# Editing a minibinder against a putative DnaT-like domain-containing protein

Target, a putative DnaT-like domain-containing protein: MSFTFLVEDGTGLTGATSYASVAEADAYLAQNIHVLPTWRTLPSTTKQALLAWASRYLDQRANWYGTRTKANSGLRWPRTGVRDLDGNAIGSTVVPREVKAATIEMARYLIAEDRSDDRSQDALKELQVDVIKLVFDNSYRLPEVPNEIQFILRGLGTISAGRPTHAKIVKA

Starting binder: DDDDYDPTMDRILIIFLRAVRAIMSGENYKPALEEAIRLVEEIIEEMEEEGEDEDDINFIKTMLEFYKAMLNQ

Structure prediction before any mutation:
Amino acid sequence: MSFTFLVEDGTGLTGATSYASVAEADAYLAQNIHVLPTWRTLPSTTKQALLAWASRYLDQRANWYGTRTKANSGLRWPRTGVRDLDGNAIGSTVVPREVKAATIEMARYLIAEDRSDDRSQDALKELQVDVIKLVFDNSYRLPEVPNEIQFILRGLGTISAGRPTHAKIVKA
Amino acid sequence: DDDDYDPTMDRILIIFLRAVRAIMSGENYKPALEEAIRLVEEIIEEMEEEGEDEDDINFIKTMLEFYKAMLNQ
């Protein structure tokens, strides 16, 4: 059974799940030296899942400027009525480079690692411990979007510190 | 009101990230991935019983398909 990984191309695709393709992420991370050692060796489906999570993670936490170009788009870009920091209009059928870069950096951040532990048995124990923490500690939360990523996005929207500031994303 | 935060999506993301870390760390990742899938399926059942947001449930089910596909690699 296949799953759907669909990159938003600027047309407001209803089924879009990612702002960036695997190829875009590979090229971006290769340019930035000291890419996470395992990104290049991850299966393509794993990279797709990380990029889909990163796209959703940003959309849930961002208050993007402007309005969605299509109300039923799978993601919150493309948008209409947005200007860059120089005052130039951003096209209404474009996913900005900054959104793609932020998505890729967010995917990298989400998999930040301590490579001292590479055994699957240890990973299973860690998973079971983390589930116990989640059941018993309702205050446990994922960290905020890193400042570097917030800076990348600063002309396109705001990221609320500590908690989402928008209504739940309404998507098909 | 600060009480609107629902940690369920964060819990599921953490479970999936641990499964990804198992894949990155070694060759015998499948038990961790199988357990992650089982746990998320249980959480989905709870979300459906509690009437949680359908869009959230559908996204999580889509992500499960990614992780189930990885078991066949």
């Amino acid at each position: 059974m296949s799953f759907t990984f669909l990159v938003e191309d600027g047309t407001g695709l209803t089924g879009a799940t990612s702002y960036a393709s695997v190829a875009e992420a590979d090229a971006y991370l290769a340019q930035n030296i000291h890419v996470l050692p395992t990104w290049r060796t991850l299966p393509s489906t794993t990279k797709q899942a990380l990029l889909a999570w990163a796209s959703r993670y940003l959309d849930q936490r961002a208050n993007w400027y402007g309005t969605r170009t299509k109300a039923n788009s799978g993601l919150r870009w493309p948008r209409t009525g947005v200007r860059d920091l120089d005052g130039n209009a951003i096209g209404s059928t474009v996913v900005p480079r900054e959104v793609k870069a932020a998505t890729i950096e967010m995917a990298r951040y989400l998999i930040a690692e301590d490579r001292s532990d590479d055994r699957s048995q240890d990973a299973l124990k860690e998973l079971q411990v983390d589930v116990i923490k989640l059941v018993f500690d309702n205050s446990y939360r994922l960290p905020e979007v890193p400042n570097e990523i917030q800076f990348i996005l600063r002309g396109l929207g705001t990221i609320s510190a500590g908690r989402p500031t928008h209504a739940k994303i309404v998507k098909a | 009101d600060d009480d609107d935060y629902d940690p369920t999506m964060d819990r599921i993301l953490i479970i999936f990230l641990r499964a990804v870390r198992a894949i990155m760390s070694g060759e015998n990742y499948k038990p961790a991935l199988e357990e992650a899938i089982r746990l998320v399926e249980e959480i989905i059942e709870e979300m459906e019983e509690e009437g949680e947001d359908e869009d959230d449930i559908n996204f999580i089910k889509t992500m499960l398909e990614f992780y189930k596909a990885m078991l066949n690699q």

All structures and outcomes here are computed predictions, not experimental measurements.

## 1. F59W

Predicted affinity increases with F59W, relative to the starting binder. On binder helix 3, phenylalanine packs against target W53 and R56. Tryptophan keeps both and reaches A52, so the broader ring probably covers this surface better, though the pose also shifts. This mutant becomes the parent.

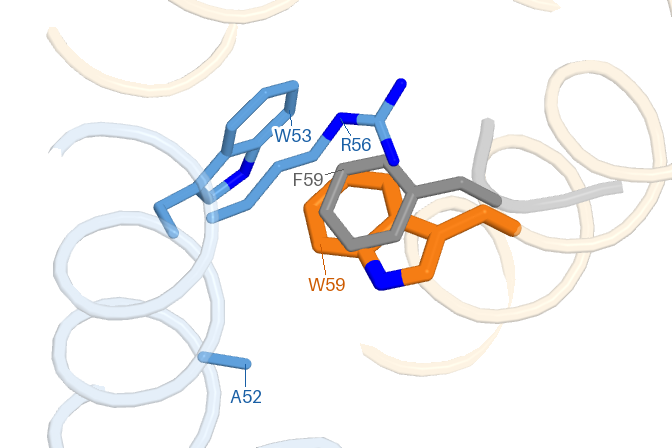
F59W beside target A52, W53 and R56, with the old side chain gray, the new one orange and target residues blue. These views use one predicted model apiece and draw its polar contacts as dashes; the text counts only contacts that most of the models share.

## 2. I14R/F66L

If we apply I14R/F66L, predicted binding goes up sharply. On helix 1, arginine keeps isoleucine's contacts with target Y140 and L142 and adds a hydrogen bond to the Y140 backbone. On helix 3, leucine stays against target F5 and A49 but trades F3 for Q48. The pose shifts, bringing binder V20 onto target L50. Neither edit can take sole credit, and both carry forward.

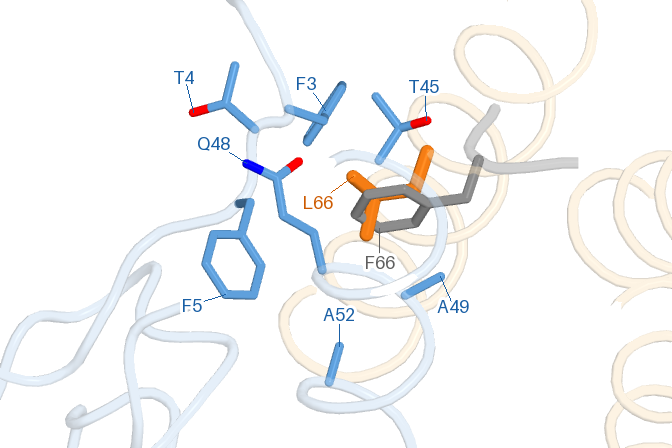
F66L among target F3, F5, Q48 and A49.

## 3. L13F

The modelled consequence of L13F is a large loss of binding. Leucine on helix 1 sits against target W53, Y57 and L142. Phenylalanine exchanges Y57 for L110, and binder R14, L17 and V20 lose packing as the pose moves. The ring is probably the wrong shape for this site.

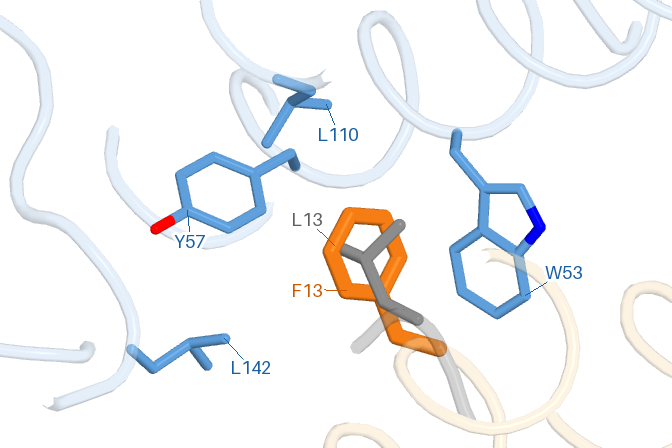
L13F with target W53, Y57, L110 and L142.

## 4. D4N/D6K/M63A

Introduce D4N/D6K/M63A and you get a steep decline in predicted binding. Binder loop positions 4 and 6 have no stable contact before or after. Alanine 63 on helix 3 still touches target W53, but offers much less surface than methionine, and binder N58 and K61 leave target F3. I suspect the truncation, though the charge changes could contribute.

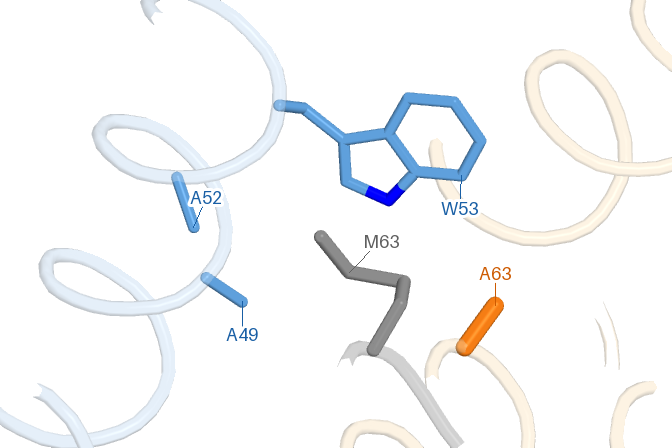
M63A facing target A49, A52 and W53.

## 5. D3N/R14Q

The D3N/R14Q mutant has lower predicted affinity than the parent. Binder loop position 3 remains free of the target. Glutamine 14 packs against target Y140 and L142 without arginine's backbone hydrogen bond, and the shifted pose separates binder V20 from target L50. Either loss might matter.

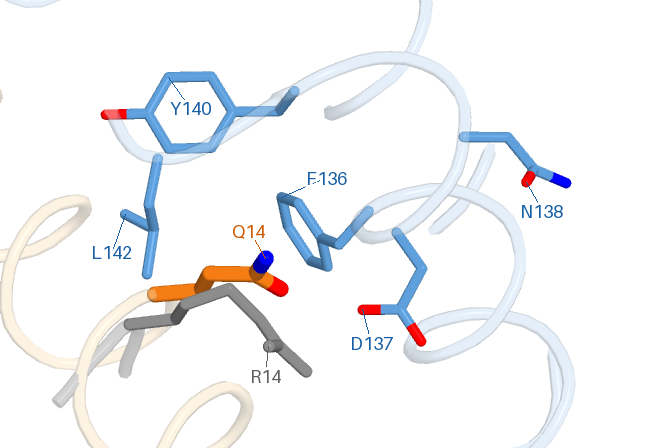
R14Q near target Y140 and L142.

## 6. V20S

With V20S, the binder is predicted to grip much less well. Valine on helix 1 rests against target T46 and L50, whereas the mutant cannot be placed with confidence. A small, polar serine is presumably a poor substitute for valine's methyl groups here.

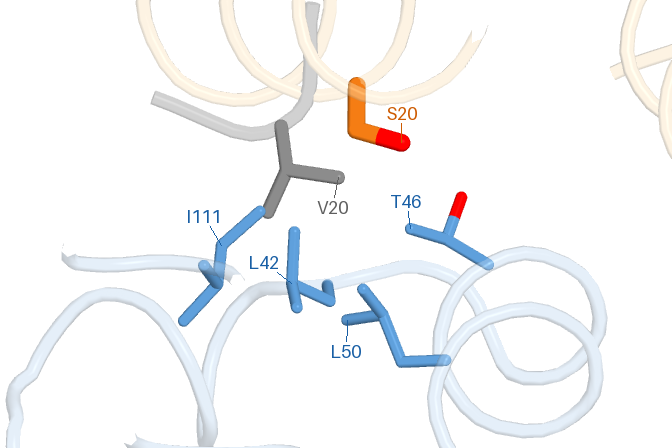
V20S with target L42, T46, L50 and I111.

## 7. D2N

Predicted affinity is maintained after D2N. Aspartate in the binder's N-terminal loop has no lasting partner, while asparagine touches and hydrogen-bonds to target H166. Meanwhile, binder R14 loses its bond to target Y140, so that bond may be dispensable or simply offset. The parent stays.

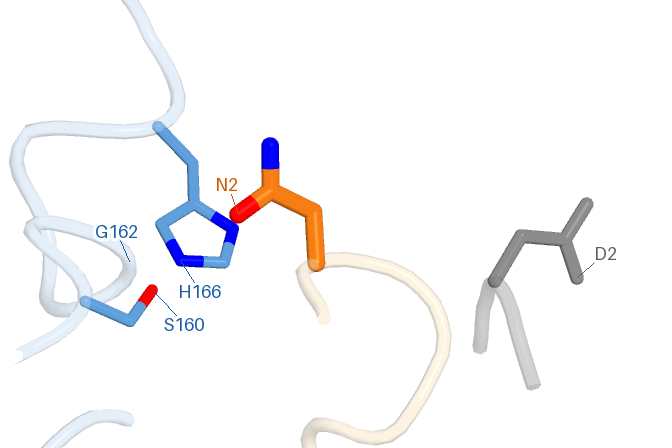
D2N near target S160, G162 and H166, with the old binder overlaid on the new pose.

## 8. K61A

Apply K61A and computed binding goes down a long way. Both lysine and alanine at this helix 3 position touch target F3, so the contacts don't explain the drop. Lysine's long aliphatic stem may cover the ring better, or its charge may matter.

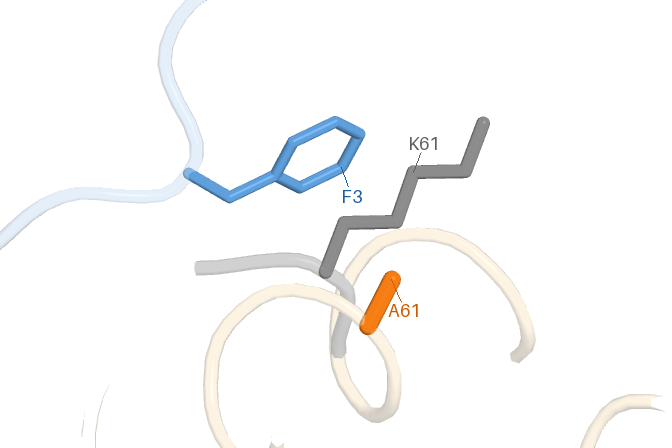
K61A beside target F3.

## 9. I23A

For I23A, the prediction is a major loss in complex formation. Isoleucine on helix 1 only grazes target L42, P43 and T46, and alanine makes no steady contact. Binder V20 also loses target L50, and binder Q73 its hydrogen bond to target T46. I read I23 as a support for the surrounding interface.

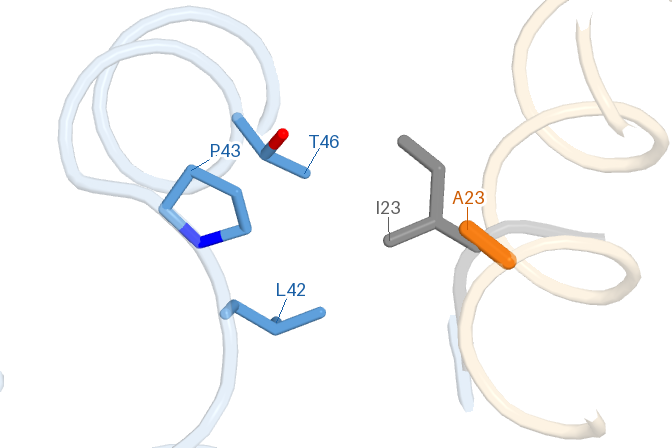
I23A near target L42, P43 and T46.

## 10. L13F/Y67K/Q73H

L13F/Y67K/Q73H brings a severe decline in predicted binding, with no reliable pose. In the parent, binder L13 occupies its hydrophobic site, Y67 on helix 3 hydrogen-bonds to target W53, and terminal Q73 touches target P43 and hydrogen-bonds to T45 and T46. L13F is damaging alone, so we cannot judge the other edits.

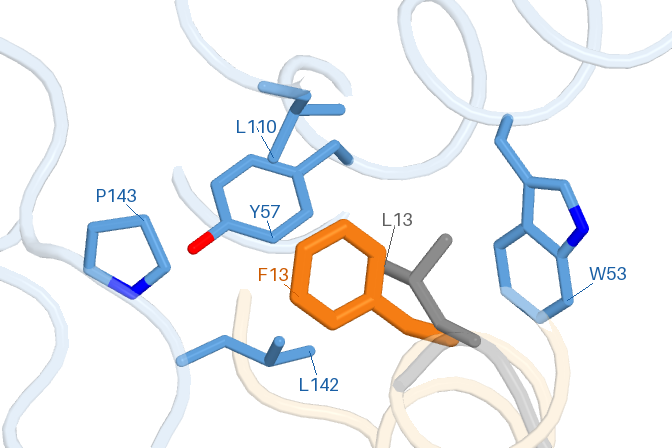
L13F with target W53, Y57, L110 and L142, the mutant overlaid on the parent's pose.

## 11. E35Y/E65D

For E35Y/E65D, computed affinity is lower than the parent's. Tyrosine on helix 2 reaches target V131, where glutamate had no stable contact. Position 65 on helix 3 brushes target F3 with either acid. Binder V20 again comes off target L50, which may outweigh the new packing.

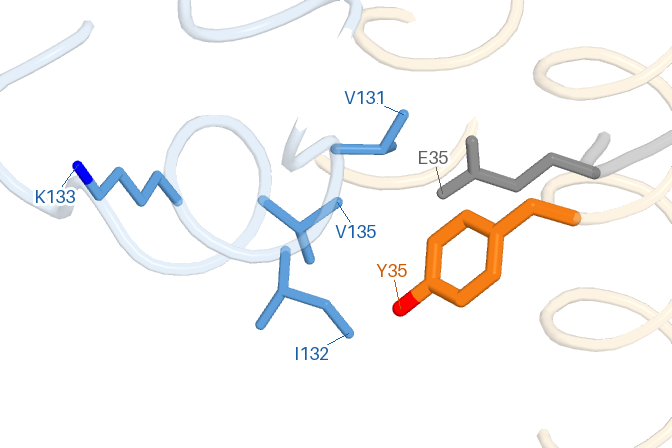
E35Y near target V131, I132, K133 and V135.

## 12. M24I

With M24I, the modelled grip is about the same. Methionine and isoleucine on helix 1 both pack against target T38, suggesting that either hydrophobic shape serves. Binder D56 gains a salt bridge to target R56 without evident benefit, and the parent keeps methionine.

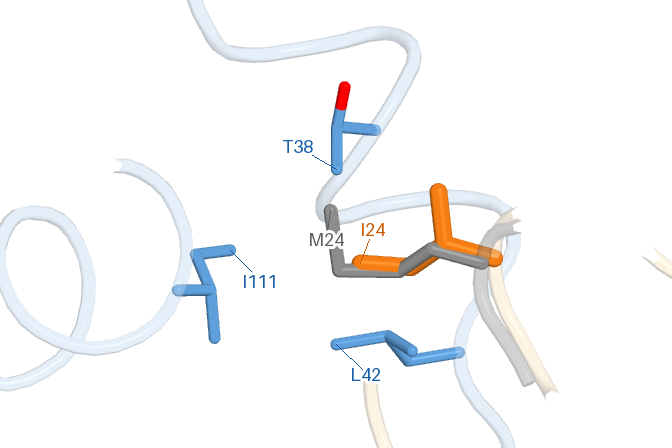
M24I with target T38, L42 and I111.

## 13. D2K/L17F

Predicted affinity decreases greatly following D2K/L17F, and no dependable pose emerges. In the parent, binder D2 has no steady contact, while L17 on helix 1 meets target L110. Crowding by phenylalanine is plausible, but the charge reversal is not tested separately.

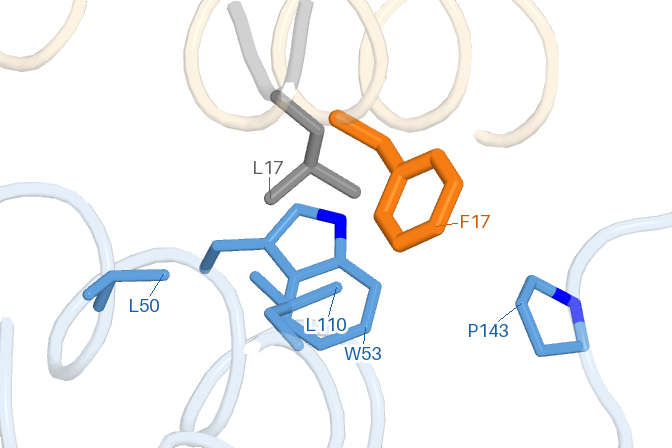
L17F among target L50, W53, L110 and P143.

## 14. R21K

If R21K is applied, binding is expected to stay flat. Arginine on helix 1 lies against target D114, and lysine forms a salt bridge with it. Both put positive charge beside the acid, which may be why they are interchangeable. The parent retains arginine.

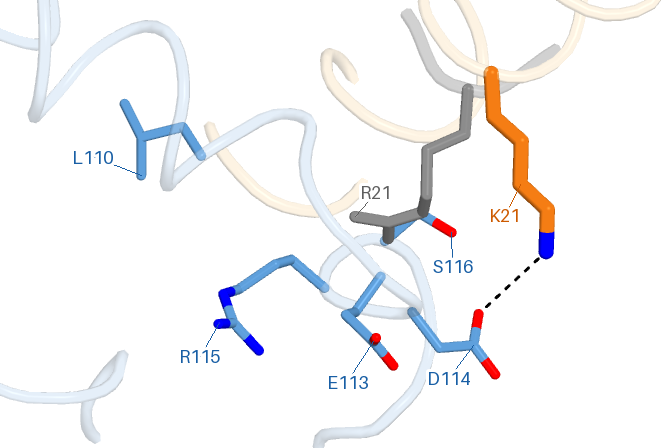
R21K near target E113, D114 and R115.

## 15. I12L/N58I/A69K

The computed consequence of I12L/N58I/A69K is a gain in binding. Each position keeps its partner: 12 on helix 1 packs against target W53, while on helix 3, 58 meets target F3 and 69 skims target T45. Isoleucine should suit an aromatic ring better than asparagine does, but no edit is isolated. Elsewhere, binder Y5, D56 and M63 pick up target R141, R56 and A52, respectively. This becomes the parent.

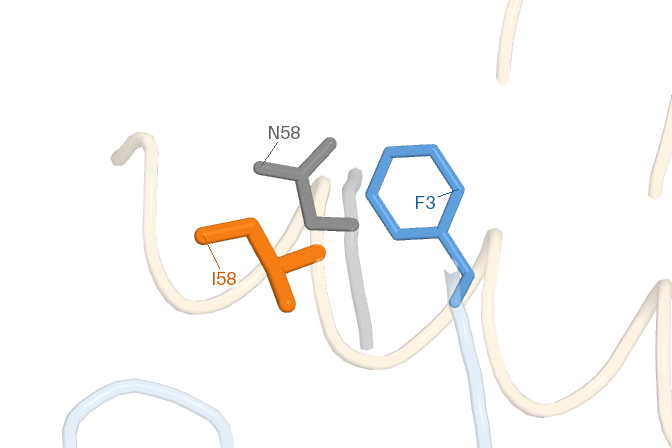
N58I beside target F3.

## 16. R38A/M63V

Introduce R38A/M63V and predicted binding falls steeply. Position 38 on helix 2 has no steady target contact either way. Binder M63 spans target A49, A52 and W53, whereas valine scarcely reaches W53, and the pose shifts. As with alanine, lost reach is the likely problem, although both mutants carry other edits.

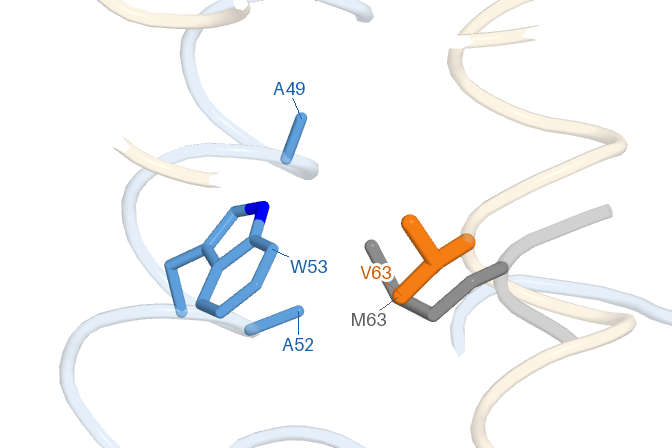
M63V facing target A49, A52 and W53.

## 17. L13R/E65Q/L66E

The L13R/E65Q/L66E mutant has far lower predicted affinity and no trustworthy pose. Binder E65 only brushes target F3, but L13 packs against target W53, Y57 and L142, and L66 against target F5, Q48 and A49. Putting charges into these largely nonpolar sites is probably costly.

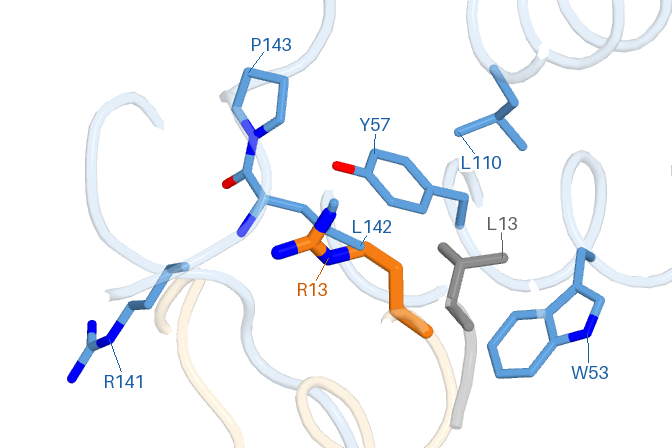
L13R with target W53, Y57, R141 and L142, the mutant overlaid on the parent's pose.

## 18. D1S/E49A

With D1S/E49A, the predicted grip is essentially unchanged. Serine gives up the binder N-terminus's glancing contact with target R163 and K168, and position 49 on helix 2 has no stable partner before or after. These acids appear to contribute little, and the parent stays.

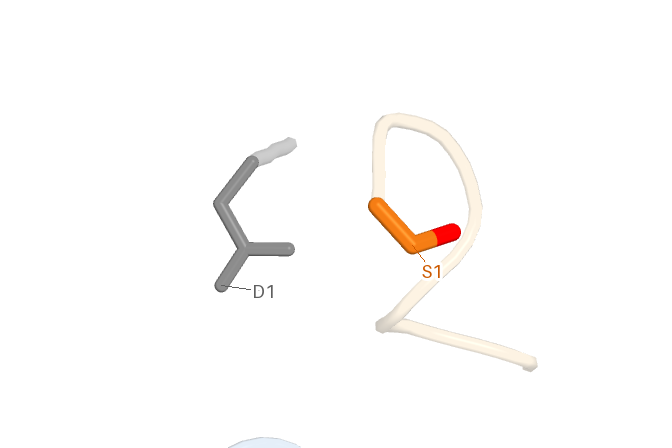
D1S with the old binder overlaid on the new pose and no target residue close enough to draw.

## What the target wants

The best design is mutant 15, carrying I12L/I14R/N58I/F59W/F66L/A69K, with a confidently modelled interface and far better predicted binding than the start.

Its sequence: DDDDYDPTMDRLLRIFLRAVRAIMSGENYKPALEEAIRLVEEIIEEMEEEGEDEDDIIWIKTMLELYKKMLNQ

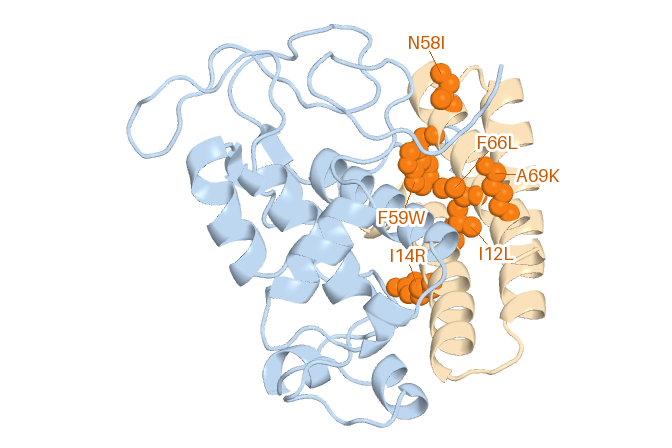
The final complex, with the target pale blue, the binder pale orange and side chains changed from the start as orange spheres.

The predictions favor a largely hydrophobic face on helices 1 and 3, centered on target W53. Binder L12, L13, F16, W59 and M63 pack around that ring, and Y67 hydrogen-bonds to it. Position 59 prefers tryptophan to phenylalanine, 13 prefers leucine, and 63 seems to need methionine's length.

Along helix 1, the predictions favor valine at 20 against target T46 and L50, with isoleucine at 23 in support. On helix 3, they favor lysine over alanine at 61, beside target F3. Binder R14, L17, I58 and L66 are worth keeping, though their evidence comes from combined edits. There is latitude for arginine or lysine at 21, and methionine or isoleucine at 24.

Avoid shrinking 20, 23, 61 or 63, and be wary of aromatic rings at 13 or 17 and charges at 13 or 66. New contacts at the N-terminal loop or helix 2 bring no predicted gain in the mutants that make them.